The target is ribosomal RNA large subunit methyltransferase H from the Parcubacteria group.

Target sequence: MHIRAVGRLPEAWQREAQTTLLARLQPYAKTEVVEVSEGHRGSNKPDPTRAKRTEAEGLLKGYGSDAFVIALDETGVQYDSPTFARQMETWSEGGRPIVFLIGGSWGLDESLVKDADAVLSLGKMTWPHAVARFLLLEQLFRAETISRGKEYHK

Starting binder sequence: GYEYEGYKSENLNAGAFEYENKIVAIILQKEKKGDKYYYIGVFVIYDKEKKKAELEDFIQKEPIEESKVEKLTRELGVKALEEALNS

Structure prediction before any mutation:
């Protein structure tokens, strides 16, 4: 699986947290986080629409047309852990590479959300991009343990 | 201390705080079963001297009443959770 996320984690503890959360996921599903540059970097006068379009170009570069693309957006479907585990199994059955997209400060460009194969919500609020990553990685780990009958979620 | 931006949702709570030479990040999911709730999550404990993070899982085996949620939050070192809940 790939997680393509806009922006860098600014704090050392956040980077170590991501590394540790990724590490425990690897035995269940090989997962990589790829960071894409923020679209307003170096701008004195940020334009949200232009920033999101630039970010979308960067997000799109890392996967082919055969990927199963899941956009994180507040308009998406919100799952509990058992239901998300079943949904992940369904999404994985096609054998397509799974790619999650996490936007930056302005969210994902609307075209990415519209064109995604699925839209996932972590809740009806805008999460900071660091928190969105941690939440997704934790949800994926729970889904994998549930699918394999592990005791993590009991 | 250190602060994460506050955030909340119906089922997910996240936050972080500094305690001595460590940063503790808390990621909790609340799931409803009948009239009661289960809490499941992870603590990320970062040692600022060692520059290393460890995970500590939290799985609530018995459902609790919603009225006890605030106590659990405090018991788990919850400044960050309260910030997440009150954003």
């Amino acid at each position: 699986m790939h997680i393509r996320a806009v922006g860098r984690l600014p704090e050392a503890w956040q980077r170590e947290a991501q590394t540790t959360l990724l590490a425990r996921l690897q035995p269940y599903a090989k997962t990589e986080v790829v960071e894409v540059s923020e679209g307003h970097r170096g701008s004195n006068k940020p334009d949200p629409t232009r920033a999101k379009r630039t970010e979308a170009e960067g997000l799109l570069k890392g996967y082919g047309s055969d990927a199963f693309v899941i956009a994180l957006d507040e308009t998406g479907v919100q799952y509990d852990s058992p239901t998300f585990a079943r949904q992940m199994e369904t999404w994985s059955e096609g054998g397509r590479p799974i790619v999650f997209l996490i936007g930056g400060s302005w969210g994902l460009d609307e075209s990415l959300v519209k064109d995604a194969d699925a839209v996932l919500s972590l809740g009806k609020m805008t999460w900071p991009h660091a928190v969105a990553r941690f939440l997704l990685l934790e949800q994926l780990f729970r889904a994998e343990t549930i699918s394999r009958g592990k005791e993590y979620h009991k | 201390g250190y602060e994460y931006e506050g955030y909340k949702s119906e089922n997910l709570n996240a936050g972080a705080f500094e305690y001595e030479n460590k940063i503790v990040a808390i990621i909790l999911q609340k799931e409803k079963k009948g009239d009661k709730y289960y809490y499941i999550g992870v603590f990320v404990i970062y040692d600022k001297e060692k520059k290393k993070a460890e995970l500590e899982d939290f799985i609530q085996k018995e459902p609790i009443e919603e009225s006890k949620v605030e106590k659990l939050t405090r018991e788990l070192g919850v400044k960050a959770l309260e910030e997440a809940l009150n954003s």

All structures and effects on binding are computed, not measured, and reflect how a prediction model judges each interface.

Step 1 makes the binder substitution N11→I, and the modelled interface deteriorates sharply. In the parent, the best design so far, N11 sits in a loop and only grazes target Q78. The variant cannot be placed reliably on the target, and so slight a contact does not explain the loss.

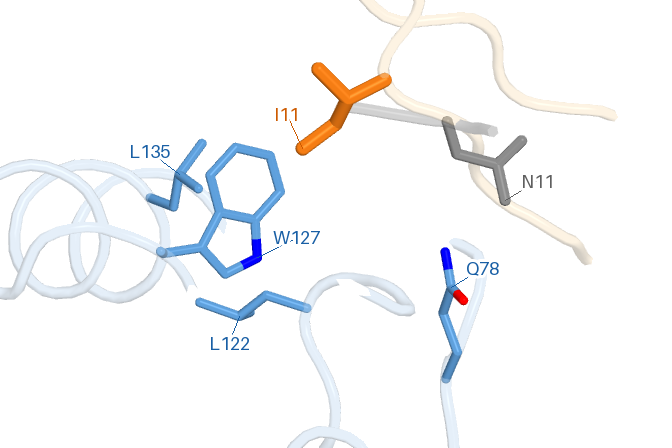
N11→I overlaid on the parent's pose near target Q78, L122, W127 and L135, with the old side chain gray, the new one orange and target residues blue. Only one of the repeated predictions is pictured each time, with dashes for its possible hydrogen bonds; the text goes by what most predictions agree on, which may be fewer bonds.

Step 2, A53→Q, also causes a large deterioration. A53 lies on strand 7 against the target's helical E16. The variant has no dependable binding geometry, but a plausible inference is that glutamine is too long for a space that suits a methyl group.

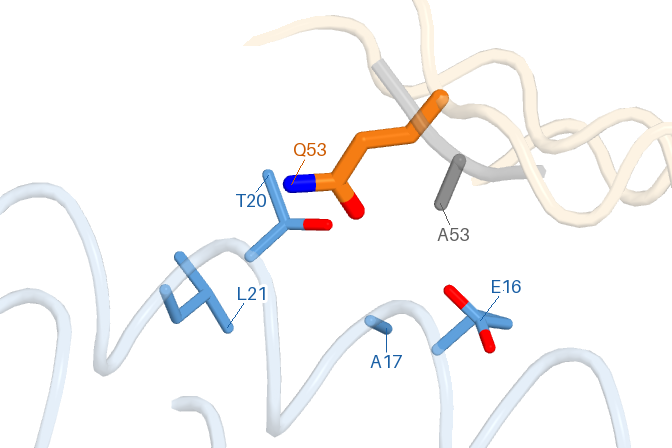
A53→Q overlaid on the parent's pose, with target E16, A17, T20 and L21.

With Y7→H + S9→T + D57→Q in step 3, the modelled interface deteriorates severely. On the parent's strand 1, Y7 rests against target M125, W127 and P128, and S9 against W127. Binder D57 forms a salt bridge with target R24 and touches Y152. A smaller ring or the lost charge could be responsible, but the variant's placement is uncertain and the effects cannot be separated.

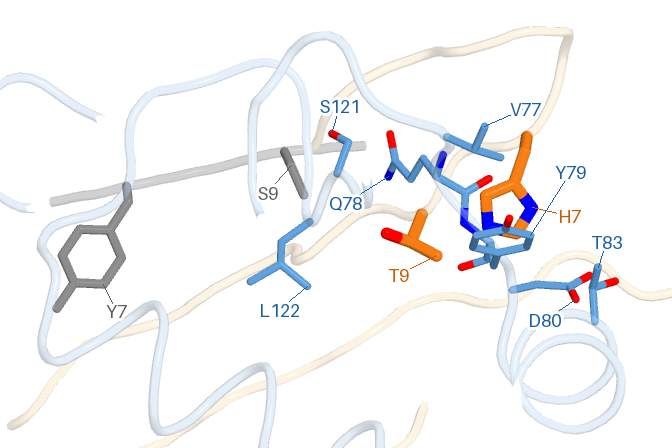
Y7→H + S9→T overlaid on the parent's pose, near target Q78, Y79, D80 and L122.

Step 4, E5→S, leaves the modelled interface essentially unchanged. Neither side chain makes a lasting contact with the target from this strand 1 position, and the parent keeps E5.

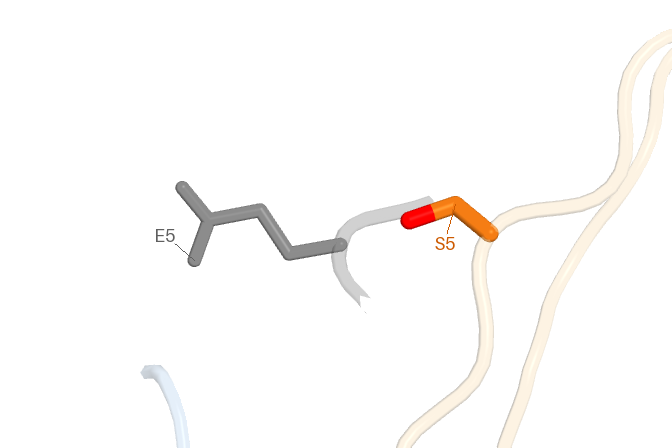
E5→S, with no target residue close enough to be drawn.

Step 5 combines I23→M + K51→L + A53→R, and the modelled interface deteriorates greatly. In the parent, I23 meets target W13, while K51 only brushes target E16. No trustworthy complex emerges. Arginine may crowd position 53, as suggested for glutamine, although the other substitutions could contribute.

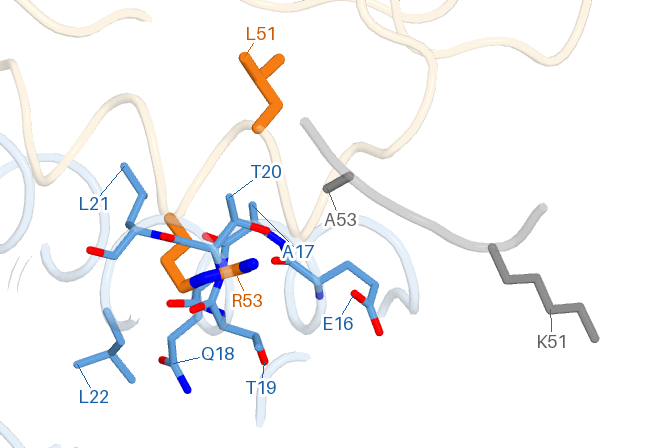
K51→L + A53→R overlaid on the parent's pose, beside target E16 through L22.

In step 6, I23→G + E31→R + V42→M, the modelled interface deteriorates. Glycine removes a side chain that touches target W13, arginine replaces a hydrogen-bond partner of target S81 and H153, and methionine adds length beside target E138. Any of these might matter, since the new contacts cannot be assigned with confidence.

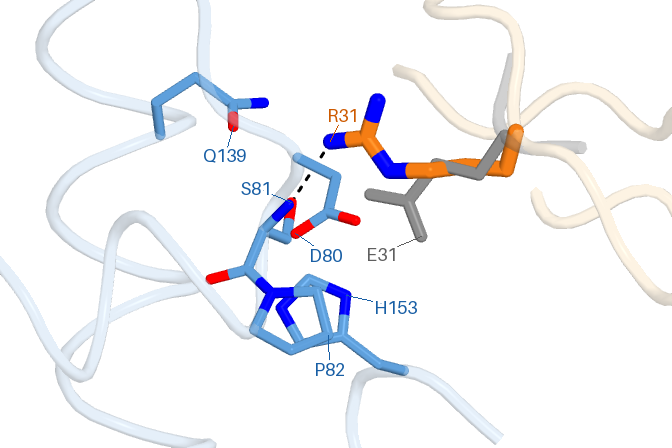
E31→R with target D80, S81, P82, Q139 and H153.

A14→P + Q29→I + E31→R, in step 7, brings a steep deterioration and leaves the binder's position unresolved. A14 scarcely reaches target V131, but proline could disturb strand 2. Isoleucine cannot make the side-chain hydrogen bonds of binder Q29 to target Q139 and R142, and the charge at position 31 is again reversed. The starting design remains the parent.

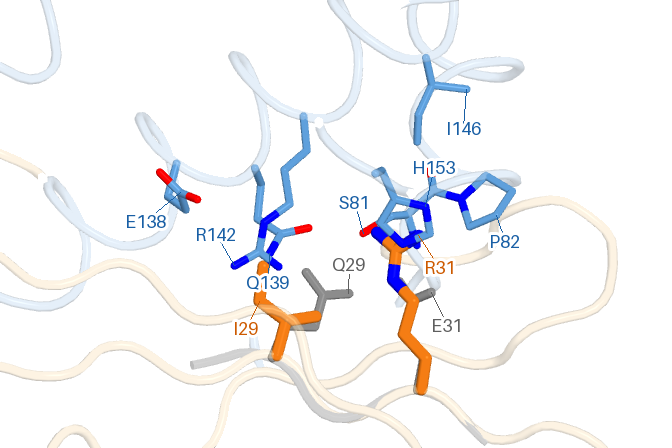
Q29→I + E31→R overlaid on the parent's pose, near target S81, Q139, R142 and H153.

Step 8 makes I40→P, and the modelled interface improves. Like isoleucine, this loop proline lies against target R142 and H153 and hydrogen-bonds to R142 through its backbone. Elsewhere, binder I59 gains contact with target K154, while binder A16 loses its packing against target W13 and binder E31 its bond to the target S81 backbone. Proline may help by stiffening the loop in a suitable shape. This variant becomes the parent.

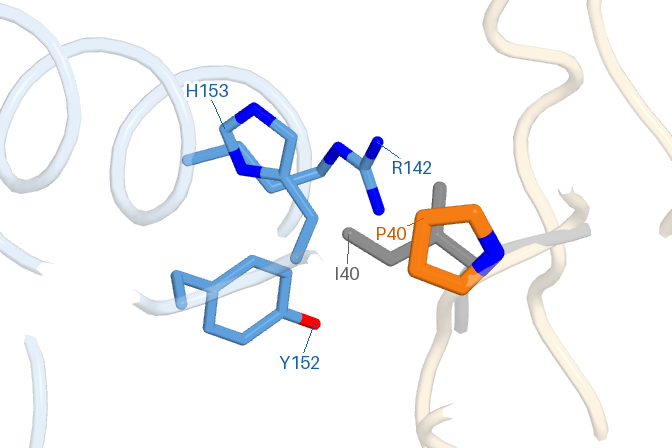
I40→P with target R142, Y152 and H153.

With L12→I + A25→L + I59→E in step 9, the modelled interface improves greatly. I12 keeps strand 2 against target L122 and L135. On strand 3, L25 reaches target F134, whereas alanine touched W13. In a loop, E59 trades contact with target K154 for a salt bridge to R142, which loses its bond to the binder's P40 backbone. Binder N11 also settles against target Y79 and D80. Added hydrophobic burial and charge pairing are both plausible causes, but neither is isolated. All three substitutions carry forward.

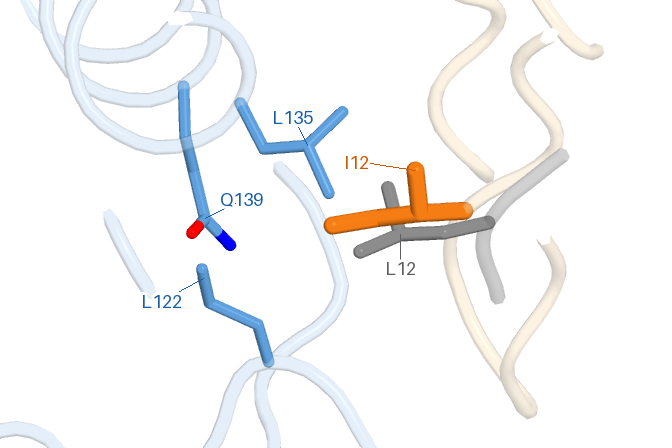
L12→I with target L122, L135 and Q139.

Step 10, A16→I, improves the modelled interface. Alanine on strand 2 hardly reaches target W13, whereas isoleucine packs against it, probably covering more of the indole ring. Binder S9, E31 and K32 also gain contacts with target W127, S81 and D80, respectively. I16 joins the parent.

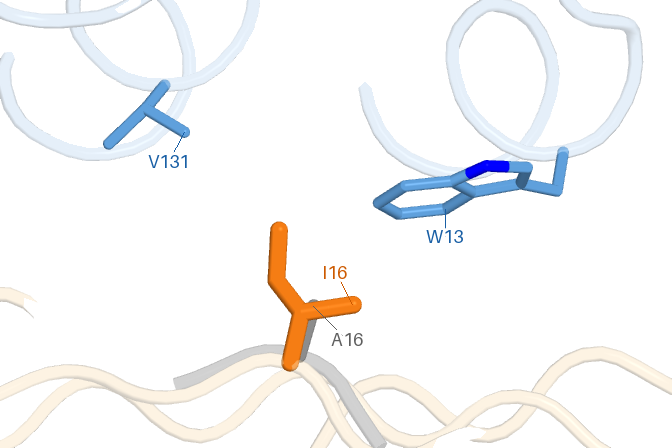
A16→I with target W13 and V131.

After K8→S + V42→S + V44→I in step 11, the modelled interface is about the same. Position 8 remains at the fringe of target M125 and W127. On strand 6, S42 replaces packing against target R24 and E138 with hydrogen bonds to both, and I44 preserves contact with target A17 and L21. These look like even exchanges, and none is kept.

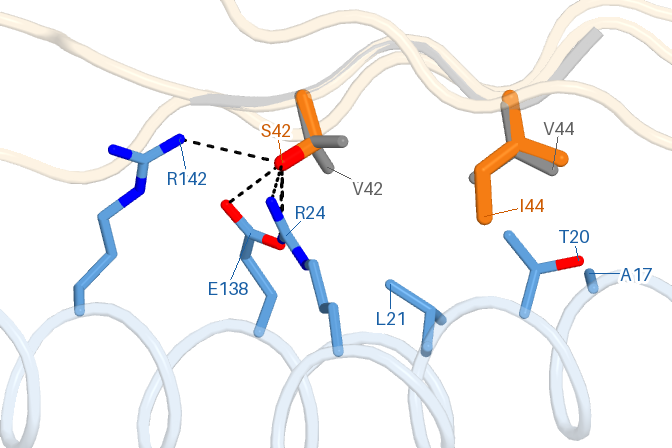
V42→S + V44→I near target A17, L21, R24 and E138.

Step 12, I23→V, makes no appreciable difference. Valine still meets target W13 from strand 3, suggesting that a shorter branched side chain suffices. The parent retains I23.

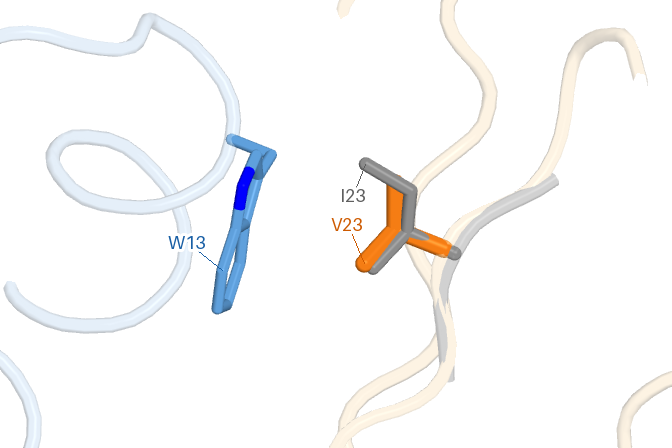
I23→V with target W13.

Step 13 introduces K8→L + N11→H + I27→Y, and the modelled interface deteriorates sharply. L8 stays peripheral. H11 still touches target Y79 and D80 but lacks asparagine's hydrogen bond to the Y79 backbone. On strand 3, Y27 bonds to the target L135 backbone but gives up contact with F134, and nearby binder Q29 loses its hold on target E138. The lost loop bond or the bulkier ring could be at fault. The parent stands.

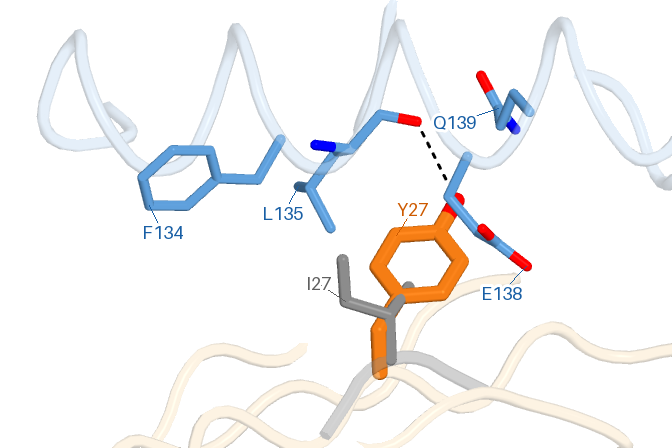
I27→Y with target F134, L135, E138 and Q139.

Under S9→V + E31→A + V42→T in step 14, the modelled interface deteriorates. V9 touches target L122, G123 and W127 but loses serine's hydrogen bond to the L122 backbone. A31 largely withdraws from target S81 and P82, and target R142 loses its salt bridges to both binder positions 31 and 59. T42 hydrogen-bonds to target R24 and E138, much as serine does in step 11, so the other two substitutions are likelier causes. The variant is set aside.

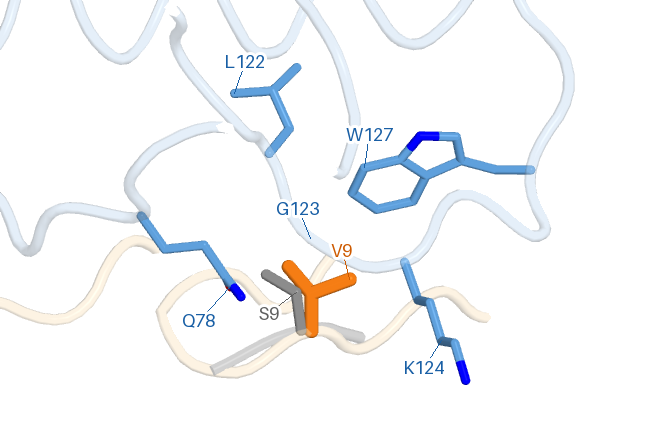
S9→V near target L122, G123 and W127.

Step 15, Y7→W + P40→V + A53→I, produces a large deterioration. W7 adds contact with target M125, V40 still meets target R142, and I53 extends from target E16 to A17 and T20. Binder N11, however, loses its contacts with target Y79 and D80. Extra bulk may shift the binder, and removing proline may loosen its loop, but no single cause is established.

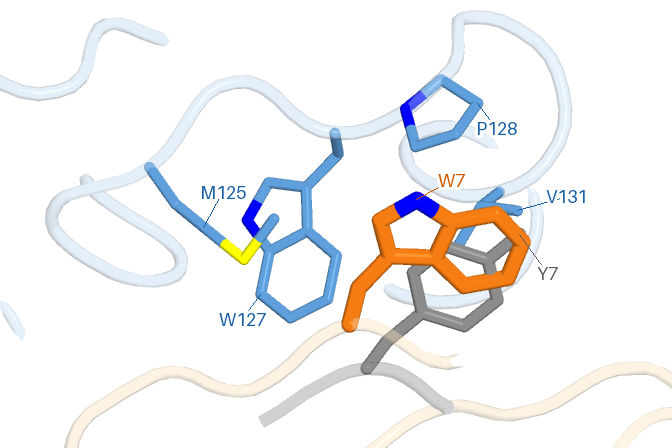
Y7→W with target M125, W127, P128 and V131.

The best design is the parent established in step 10. It carries L12→I + A16→I + A25→L + I40→P + I59→E, and its confidently modelled interface is greatly improved over the start.

Final binder sequence: GYEYEGYKSENINAGIFEYENKIVLIILQKEKKGDKYYYPGVFVIYDKEKKKAELEDFEQKEPIEESKVEKLTRELGVKALEEALNS

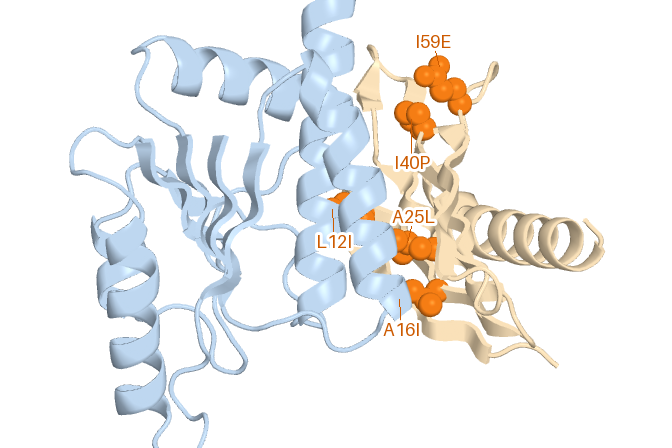
The final complex, with the target pale blue, the binder pale orange and side chains that differ from the start as orange spheres.

The predictions favor a binder whose strands present aliphatic side chains to the target's hydrophobic surface: I16 and either isoleucine or valine at 23 against target W13, and I12, L25 and I27 across target L122, F134 and L135. Binder Y7 covers target W127 and P128, and proline is preferred to isoleucine at binder position 40.

Around this core, the favored design uses S9, N11 and Q29 to hydrogen-bond to the target backbone. Its acidic side chains pair with arginines, D57 with target R24, and E31 and E59 with target R142. Most of these roles are inferred from combined substitutions. Binder position 42 appears to accept valine or serine, and 44 valine or isoleucine. The predictions argue against enlarging A53 or replacing N11 and, less directly, against removing the acidic partners or adding aromatic bulk at binder positions 7 and 27.